An arginine on a loop of the target, a uracil-DNA glycosylase family protein from Bacteroidota, offers a binder both a charged tip and a long stem to lie against. A 66-residue helical minibinder faces it. Every structure and effect on binding here comes from computation, not experiment.

Target: MTTIHHRFQNHNINTNTETLIVGTFNPDTPENIADFFYGRSRNYLWTLLPASFQMPSLKGKEKTDKLEFISKSNVDFIDLIASVEVDKPDNYDDRYLDGRVSEWRNVISVMKKLPMLKQVCFTRKTLADIPKMKERIEGIKTYCEESNIRFQYLPTPARFYNDAKQTEWSNFFNHGNR

Starting binder: SLEEAYEKFEDALGKQEDAAKLLERALKRLAQGGDEQEVRERFKSYLEKSEVVRKTFDELIEAARQ

The two are predicted to dock like this:
């Protein structure tokens, strides 16, 4: 059994954040190439997100470009899991991780420190196969509803890109302009 | 199911692509006086991920036949 911590556990969320994108985990292992949230090869967040702001893809670009983007767009990231205890450290599948969480991030405590926060999303729609993460994100959703913060589930940015995903991501960011 | 087999195949492709990037980084370090053993270990890992791609592709074909 090996304890694996979140790679970006020391990332400071900007207090001006208006949109918080909630994911699951980013394991700090030698096999993980990511230098920032959603930085693995078959993740398309850095195409979906900039295009929602009518900006070019940042996929494959430098971390500094992504930091500049989130600073200007008032978007930031957090994940549900702070650490896992696992026997297969190369298995990053949420279904495998769901029963193996050793420490959850207190996402609601973080959200309370964001006075400009107006919307939150979770980067997956399918919850039945991740029951413990489902319980965590449903608590966050309830907090948002009680606090007049808009909450939505969005299609995973992982595995592939398509126009249907792009439309849902763009609508989430452009809903307030209707 | 066919959908599950396809997701496994796409996940394997992602891990192969990540392994290729790790190998590229190790080669750059070697060119700057780095460790040849690191490059060899990264190449071995890349080949292992490539075999997983092949295996998940075979499973995908079998699932499509069902």
């Amino acid at each position: 059994m090996t304890t694996i911590h979140h790679r970006f556990q020391n990332h400071n969320i900007n207090t001006n954040t208006e949109t918080l994108i909630v994911g699951t985990f980013n394991p700090d292992t030698p096999e993980n190439i990511a230098d920032f949230f959603y930085g693995r090869s078959r993740n398309y967040l850095w195409t979906l997100l900039p295009a929602s702001f009518q900006m070019p893809s940042l996929k494959g670009k430098e971390k500094t470009d992504k930091l500049e983007f989130i600073s200007k767009s008032n978007v930031d990231f957090i994940d549900l899991i702070a650490s896992v205890e696992v026997d297969k450290p190369d298995n990053y599948d949420d279904r495998y991780l769901d029963g193996r969480v050793s420490e959850w991030r207190n996402v609601i405590s973080v959200m309370k420190k964001l006075p400009m926060l107006k919307q939150v999303c979770f980067t997956r729609k399918t919850l039945a196969d991740i029951p413990k993460m489902k319980e965590r994100i449903e608590g966050i959703k309830t907090y948002c509803e009680e606090s007049n913060i808009r909450f939505q589930y969005l299609p995973t940015p992982a595995r592939f890109y398509n126009d249907a995903k792009q439309t849902e991501w763009s609508n989430f960011f452009n809903h307030g302009n209707r | 199911s066919l959908e599950e087999a396809y997701e496994k195949f796409e996940d394997a492709l992602g891990k192969q692509e990540d392994a290729a990037k790790l190998l590229e980084r190790a080669l750059k370090r070697l060119a700057q006086g780095g460790d040849e053993q690191e490059v060899r270990e990264r190449f071995k890992s890349y080949l292992e991920k490539s075999e997983v791609v092949r295996k998940t592709f075979d499973e995908l074909i079998e699932a499509a036949r069902q």

That arginine is target Arg159. The binder's first helix runs from it past target Arg42, Ser41 and Ile33, while the binder's own Arg42, on the second helix, pairs with target Glu31. Each round makes swaps in the parent sequence, the best binder so far.

## Round 1

Is L13W+G14D+K15H+R25F neutral for predicted binding?

Result: No, it is very detrimental. In the parent sequence, Leu13 rests on target Arg42 and Lys15 hydrogen-bonds to the backbone of target Asp90. The variant cannot be placed reliably, and no single swap can be blamed.

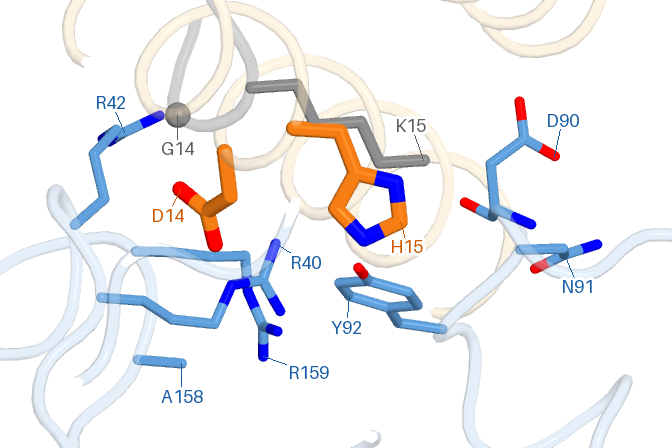
K15H and G14D are shown near target Arg40, Arg42 and Asp90, with old side chains gray, new ones orange and target residues blue. Only one of the repeated predictions is pictured each time, with dashes for its possible hydrogen bonds; the discussion ignores those that don't recur across predictions.

## Round 2

Does L13A+K21M help or hurt?

Result: It hurts predicted binding. Binder Ala13 only grazes target Arg42, and Met21 trades lysine's hydrogen bond to target Ser41 for nonpolar contact with Ile33. Either loss could be responsible.

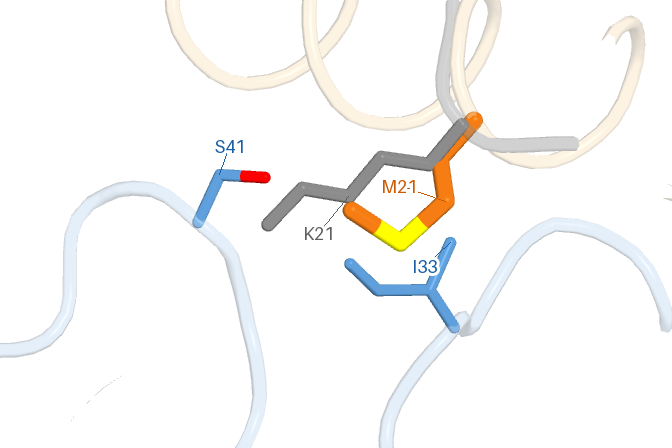
K21M is shown with target Ile33 and Ser41.

## Round 3

I need a binder at least as good as the parent sequence. Does D11K+R25Y clear that bar?

Result: No, it is predicted to fall short. Binder Asp11 lies against target Arg159 and near Asp93, so lysine may exchange one repulsion for another. Without a dependable model, its effect cannot be separated from the tyrosine's.

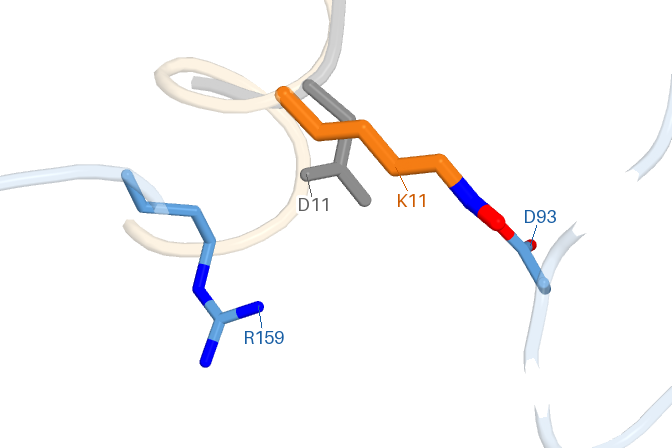
D11K is shown with target Asp93 and Arg159.

## Round 4

Does E7D+L22Y+R25K+R42Q leave modelled binding unchanged?

Result: No, it weakens it greatly. The swaps alter binder Glu7 against target Arg159, binder Leu22 against target Glu31 and Ile33, and the arginine that pairs with Glu31. The new arrangement is uncertain, as is the culprit.

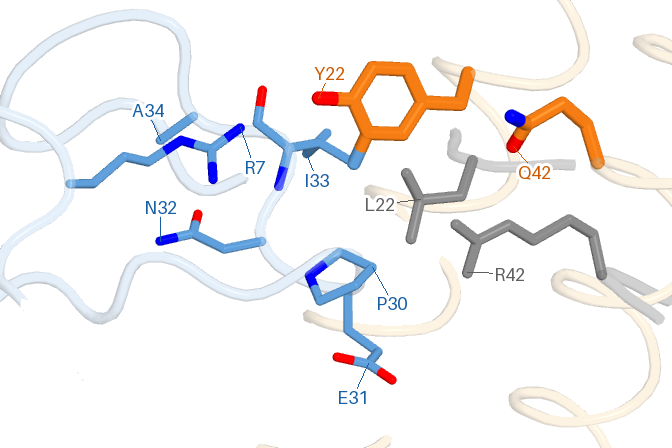
L22Y and R42Q are shown near target Pro30, Glu31 and Ile33.

## Round 5

Does E10M help or hurt predicted binding?

Result: Neither, and it is not kept. Binder position 10 loses its salt bridge to target Arg42 and its contact with Arg159, while binder Leu13 and Glu17 stop packing against that same Arg42. Binder Glu7 takes over the salt bridge, which may compensate.

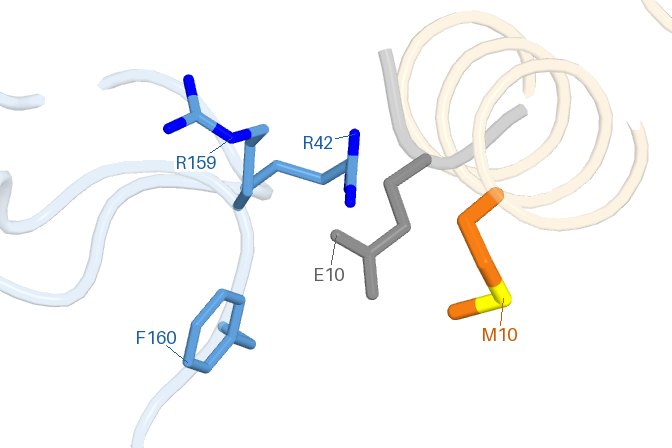
E10M is shown with target Arg42, Arg159 and Phe160.

## Round 6

Does R25Q at least match the parent sequence?

Result: Yes, it is predicted to surpass it, and is carried forward. Arginine and glutamine alike only brush target Ile33, so the contacts do not explain the gain.

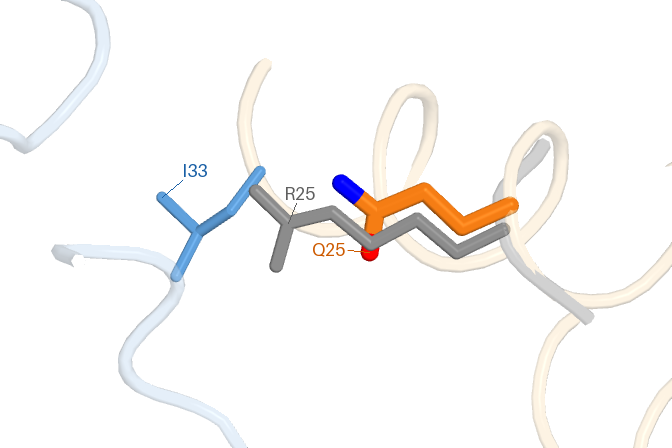
R25Q is shown beside target Ile33.

## Round 7

Is E7F+L13Q+L22I+R42W a neutral change?

Result: No, computed binding suffers badly. The replaced residues span the interface, from target Arg159 to Pro30, whose backbone accepts a hydrogen bond from binder Arg42 in the current parent sequence. No trustworthy complex emerges to show which swap matters.

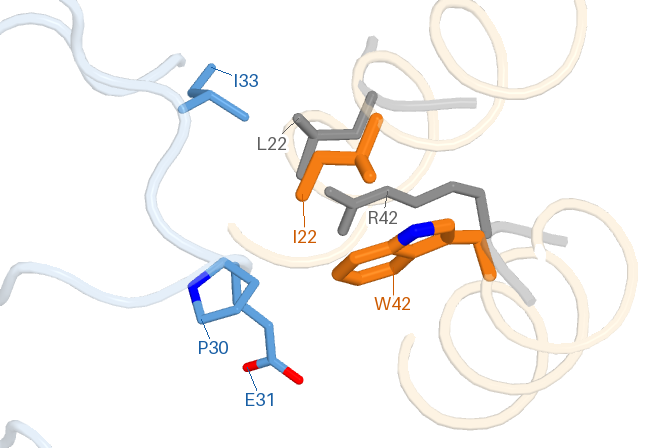
L22I and R42W are shown with target Pro30, Glu31 and Ile33.

## Round 8

Does V52D help or hurt?

Result: It hurts predicted binding severely, leaving the binder's placement uncertain. Binder Val52 has no lasting contact with the target. A charge in place of this nonpolar side chain may instead disturb how the binder's own helices fit together.

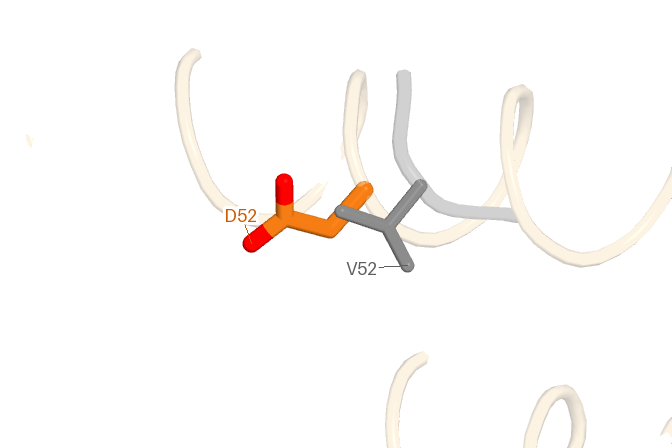
V52D is shown with the variant laid onto the parent sequence's pose and no target residue close enough to draw.

## Round 9

I need to keep the parent sequence's predicted affinity. Does G14D deliver?

Result: No, it falls short. Binder Gly14 hardly meets the target, whereas aspartate forms a salt bridge with target Arg40, hydrogen-bonds to the backbone of Ser41 and Arg42, and leans on Arg42. However, binder Asp11 loses its packing against target Arg159. That loss, or the cost of burying a charge, may outweigh the new contacts.

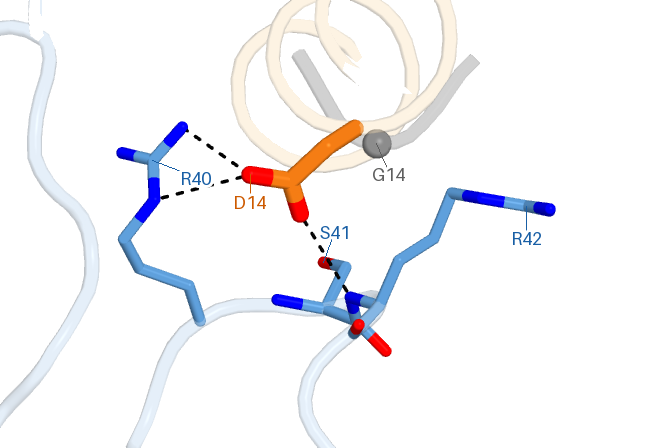
G14D is shown with target Arg40, Ser41 and Arg42.

## Round 10

Is S45E neutral for modelled binding?

Result: No, it is strongly detrimental. Binder Ser45 just reaches target Glu31, so glutamate could bring like charges together. The variant has no reliable placement to confirm this.

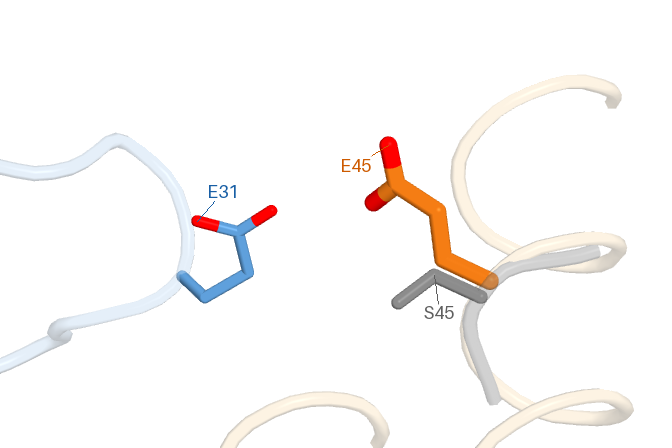
S45E is shown beside target Glu31.

## Round 11

Does K15N+E41A help or hurt?

Result: It helps predicted binding, and both swaps are kept. Binder Asn15 gives up lysine's hydrogen bond to the target Asp90 backbone, and binder Asp11 no longer rests on target Arg159. Binder position 41 makes no steady contact before or after. These contacts leave the improvement unexplained.

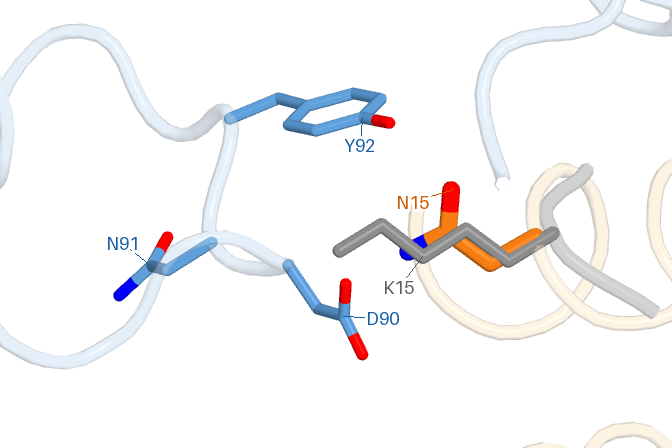
K15N is shown with target Asp90, Asn91 and Tyr92.

## Round 12

Is R42M at least as good as the parent sequence?

Result: No, it is predicted to fall far short, with no convincing fit to the target. Methionine's side chain cannot donate the hydrogen bond that binder Arg42 gives to the target Pro30 backbone. This lone swap suggests that the arginine anchors the second helix.

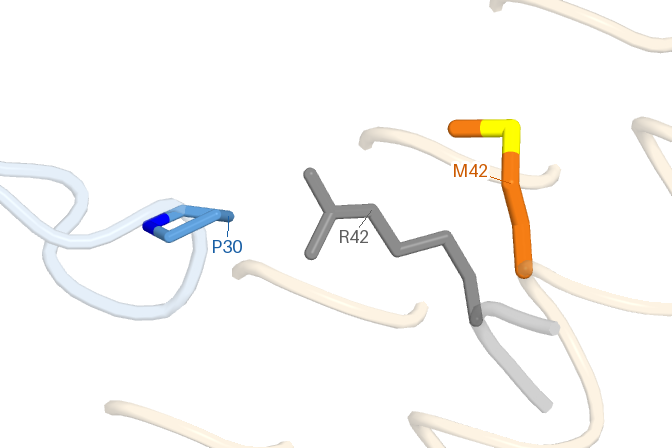
R42M is shown near target Pro30, with the variant laid onto the parent sequence's pose.

## Round 13

Does E10R leave computed binding as it is?

Result: No, it is highly detrimental. Binder Glu10 lies against target Arg159, so arginine would plausibly meet repulsion, though the variant's own contacts are too uncertain to read.

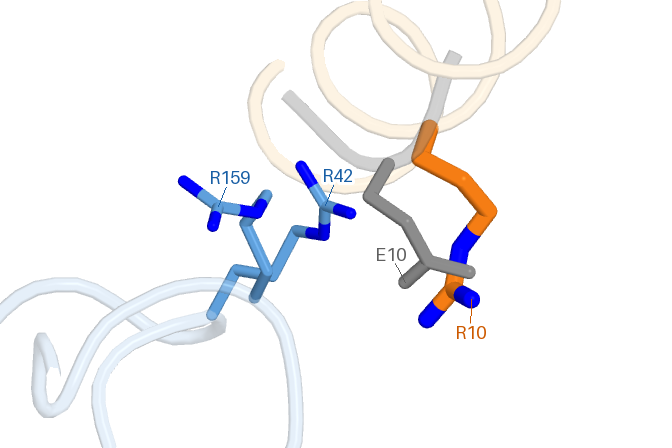
E10R is shown with target Arg42 and Arg159.

## Round 14

Does E10L+N15R+Y46F+L47F help or hurt?

Result: It helps predicted binding, and all four swaps are carried forward. Binder Leu10 keeps the contact with target Arg159 and adds Phe160, a natural partner for a nonpolar side chain. Unlike asparagine, binder Arg15 reaches target Asp90, forming a salt bridge and a backbone hydrogen bond, and lies against Tyr92, despite the positive Arg40 nearby.

Binder Asp11 settles back onto target Arg159, while binder Leu13 leaves target Arg42. Neither new phenylalanine steadily touches the target. Positions 10 and 15 are plausible sources of the gain, but neither is isolated.

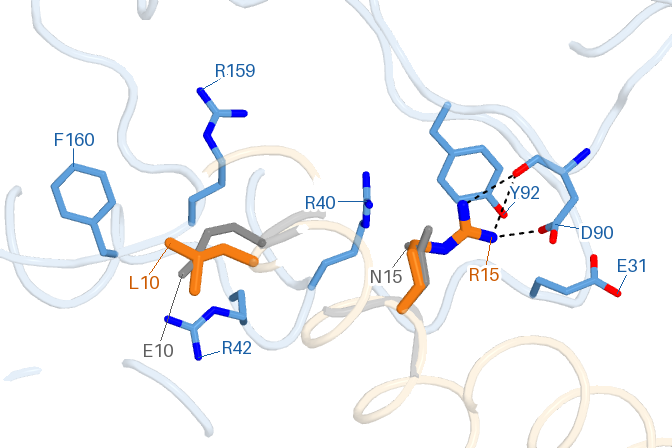
N15R and E10L are shown near target Arg40, Asp90, Tyr92, Arg159 and Phe160.

## Round 15

I need a binder no weaker than the parent sequence. Does L10M+E17Q qualify?

Result: No, its predicted binding is far weaker. Binder Met10 leaves target Arg159 and Phe160 and merely skims Arg42. Binder Asp11 loses its packing and salt bridge with target Arg159, although binder Glu7 gains a salt bridge to target Arg42. Binder Gln17 stays against target Ser41. The losses around Arg159 may explain the drop, but removing Glu17's charge could contribute.

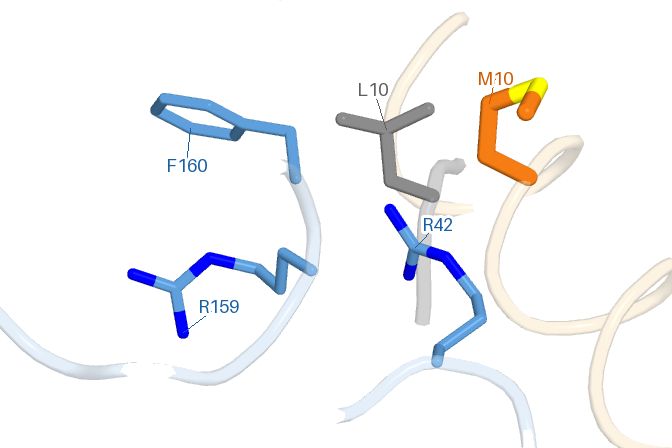
L10M is shown with target Arg42, Arg159 and Phe160.

## Round 16

Is E7Y+L10D+G14Q+R15N neutral for predicted binding?

Result: No, it is very detrimental, and no dependable complex emerges. The swaps replace the binder's partners for target Arg159, Phe160, Asp90 and Tyr92, and add bulk beside Ser41. Their separate effects are unknown.

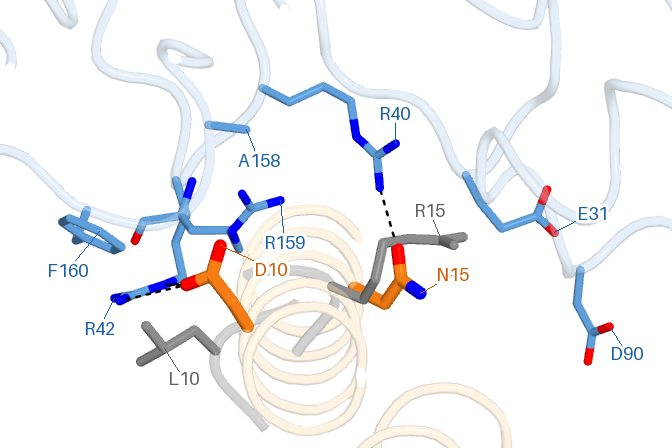
R15N and L10D are shown near target Arg40, Asp90, Arg159 and Phe160.

## The best design

The round 14 design is best overall, with far better predicted binding than the start. It carries E10L+K15R+R25Q+E41A+Y46F+L47F.

Final binder: SLEEAYEKFLDALGRQEDAAKLLEQALKRLAQGGDEQEVRARFKSFFEKSEVVRKTFDELIEAARQ

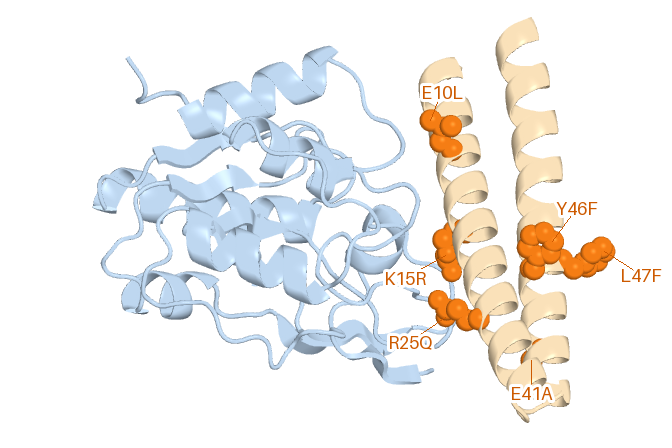
The whole final complex is shown with the target pale blue, the binder pale orange and side chains that differ from the start as orange spheres.

## What this target wants

The predictions favor a first helix that surrounds target Arg159 with acidic Glu7 and Asp11 and nonpolar Leu10, which also reaches target Phe160. Further along, binder Glu17, Asp18 and Lys21 give target Ser41 polar partners, and binder Leu22 covers target Ile33 and Glu31. Long, basic side chains complete the modelled interface: binder Arg15 and Lys49 pair with target Asp90, and binder Arg42 hydrogen-bonds to the target Pro30 backbone. Several of these preferences rest on modelled contacts alone.

Single swaps argue against arginine at binder position 10, acids at 14, 45 and 52, and methionine in place of binder Arg42. The predictions favor keeping Gly14, even though aspartate there touches more of the target, and keeping Val52, even though it lies outside the interface.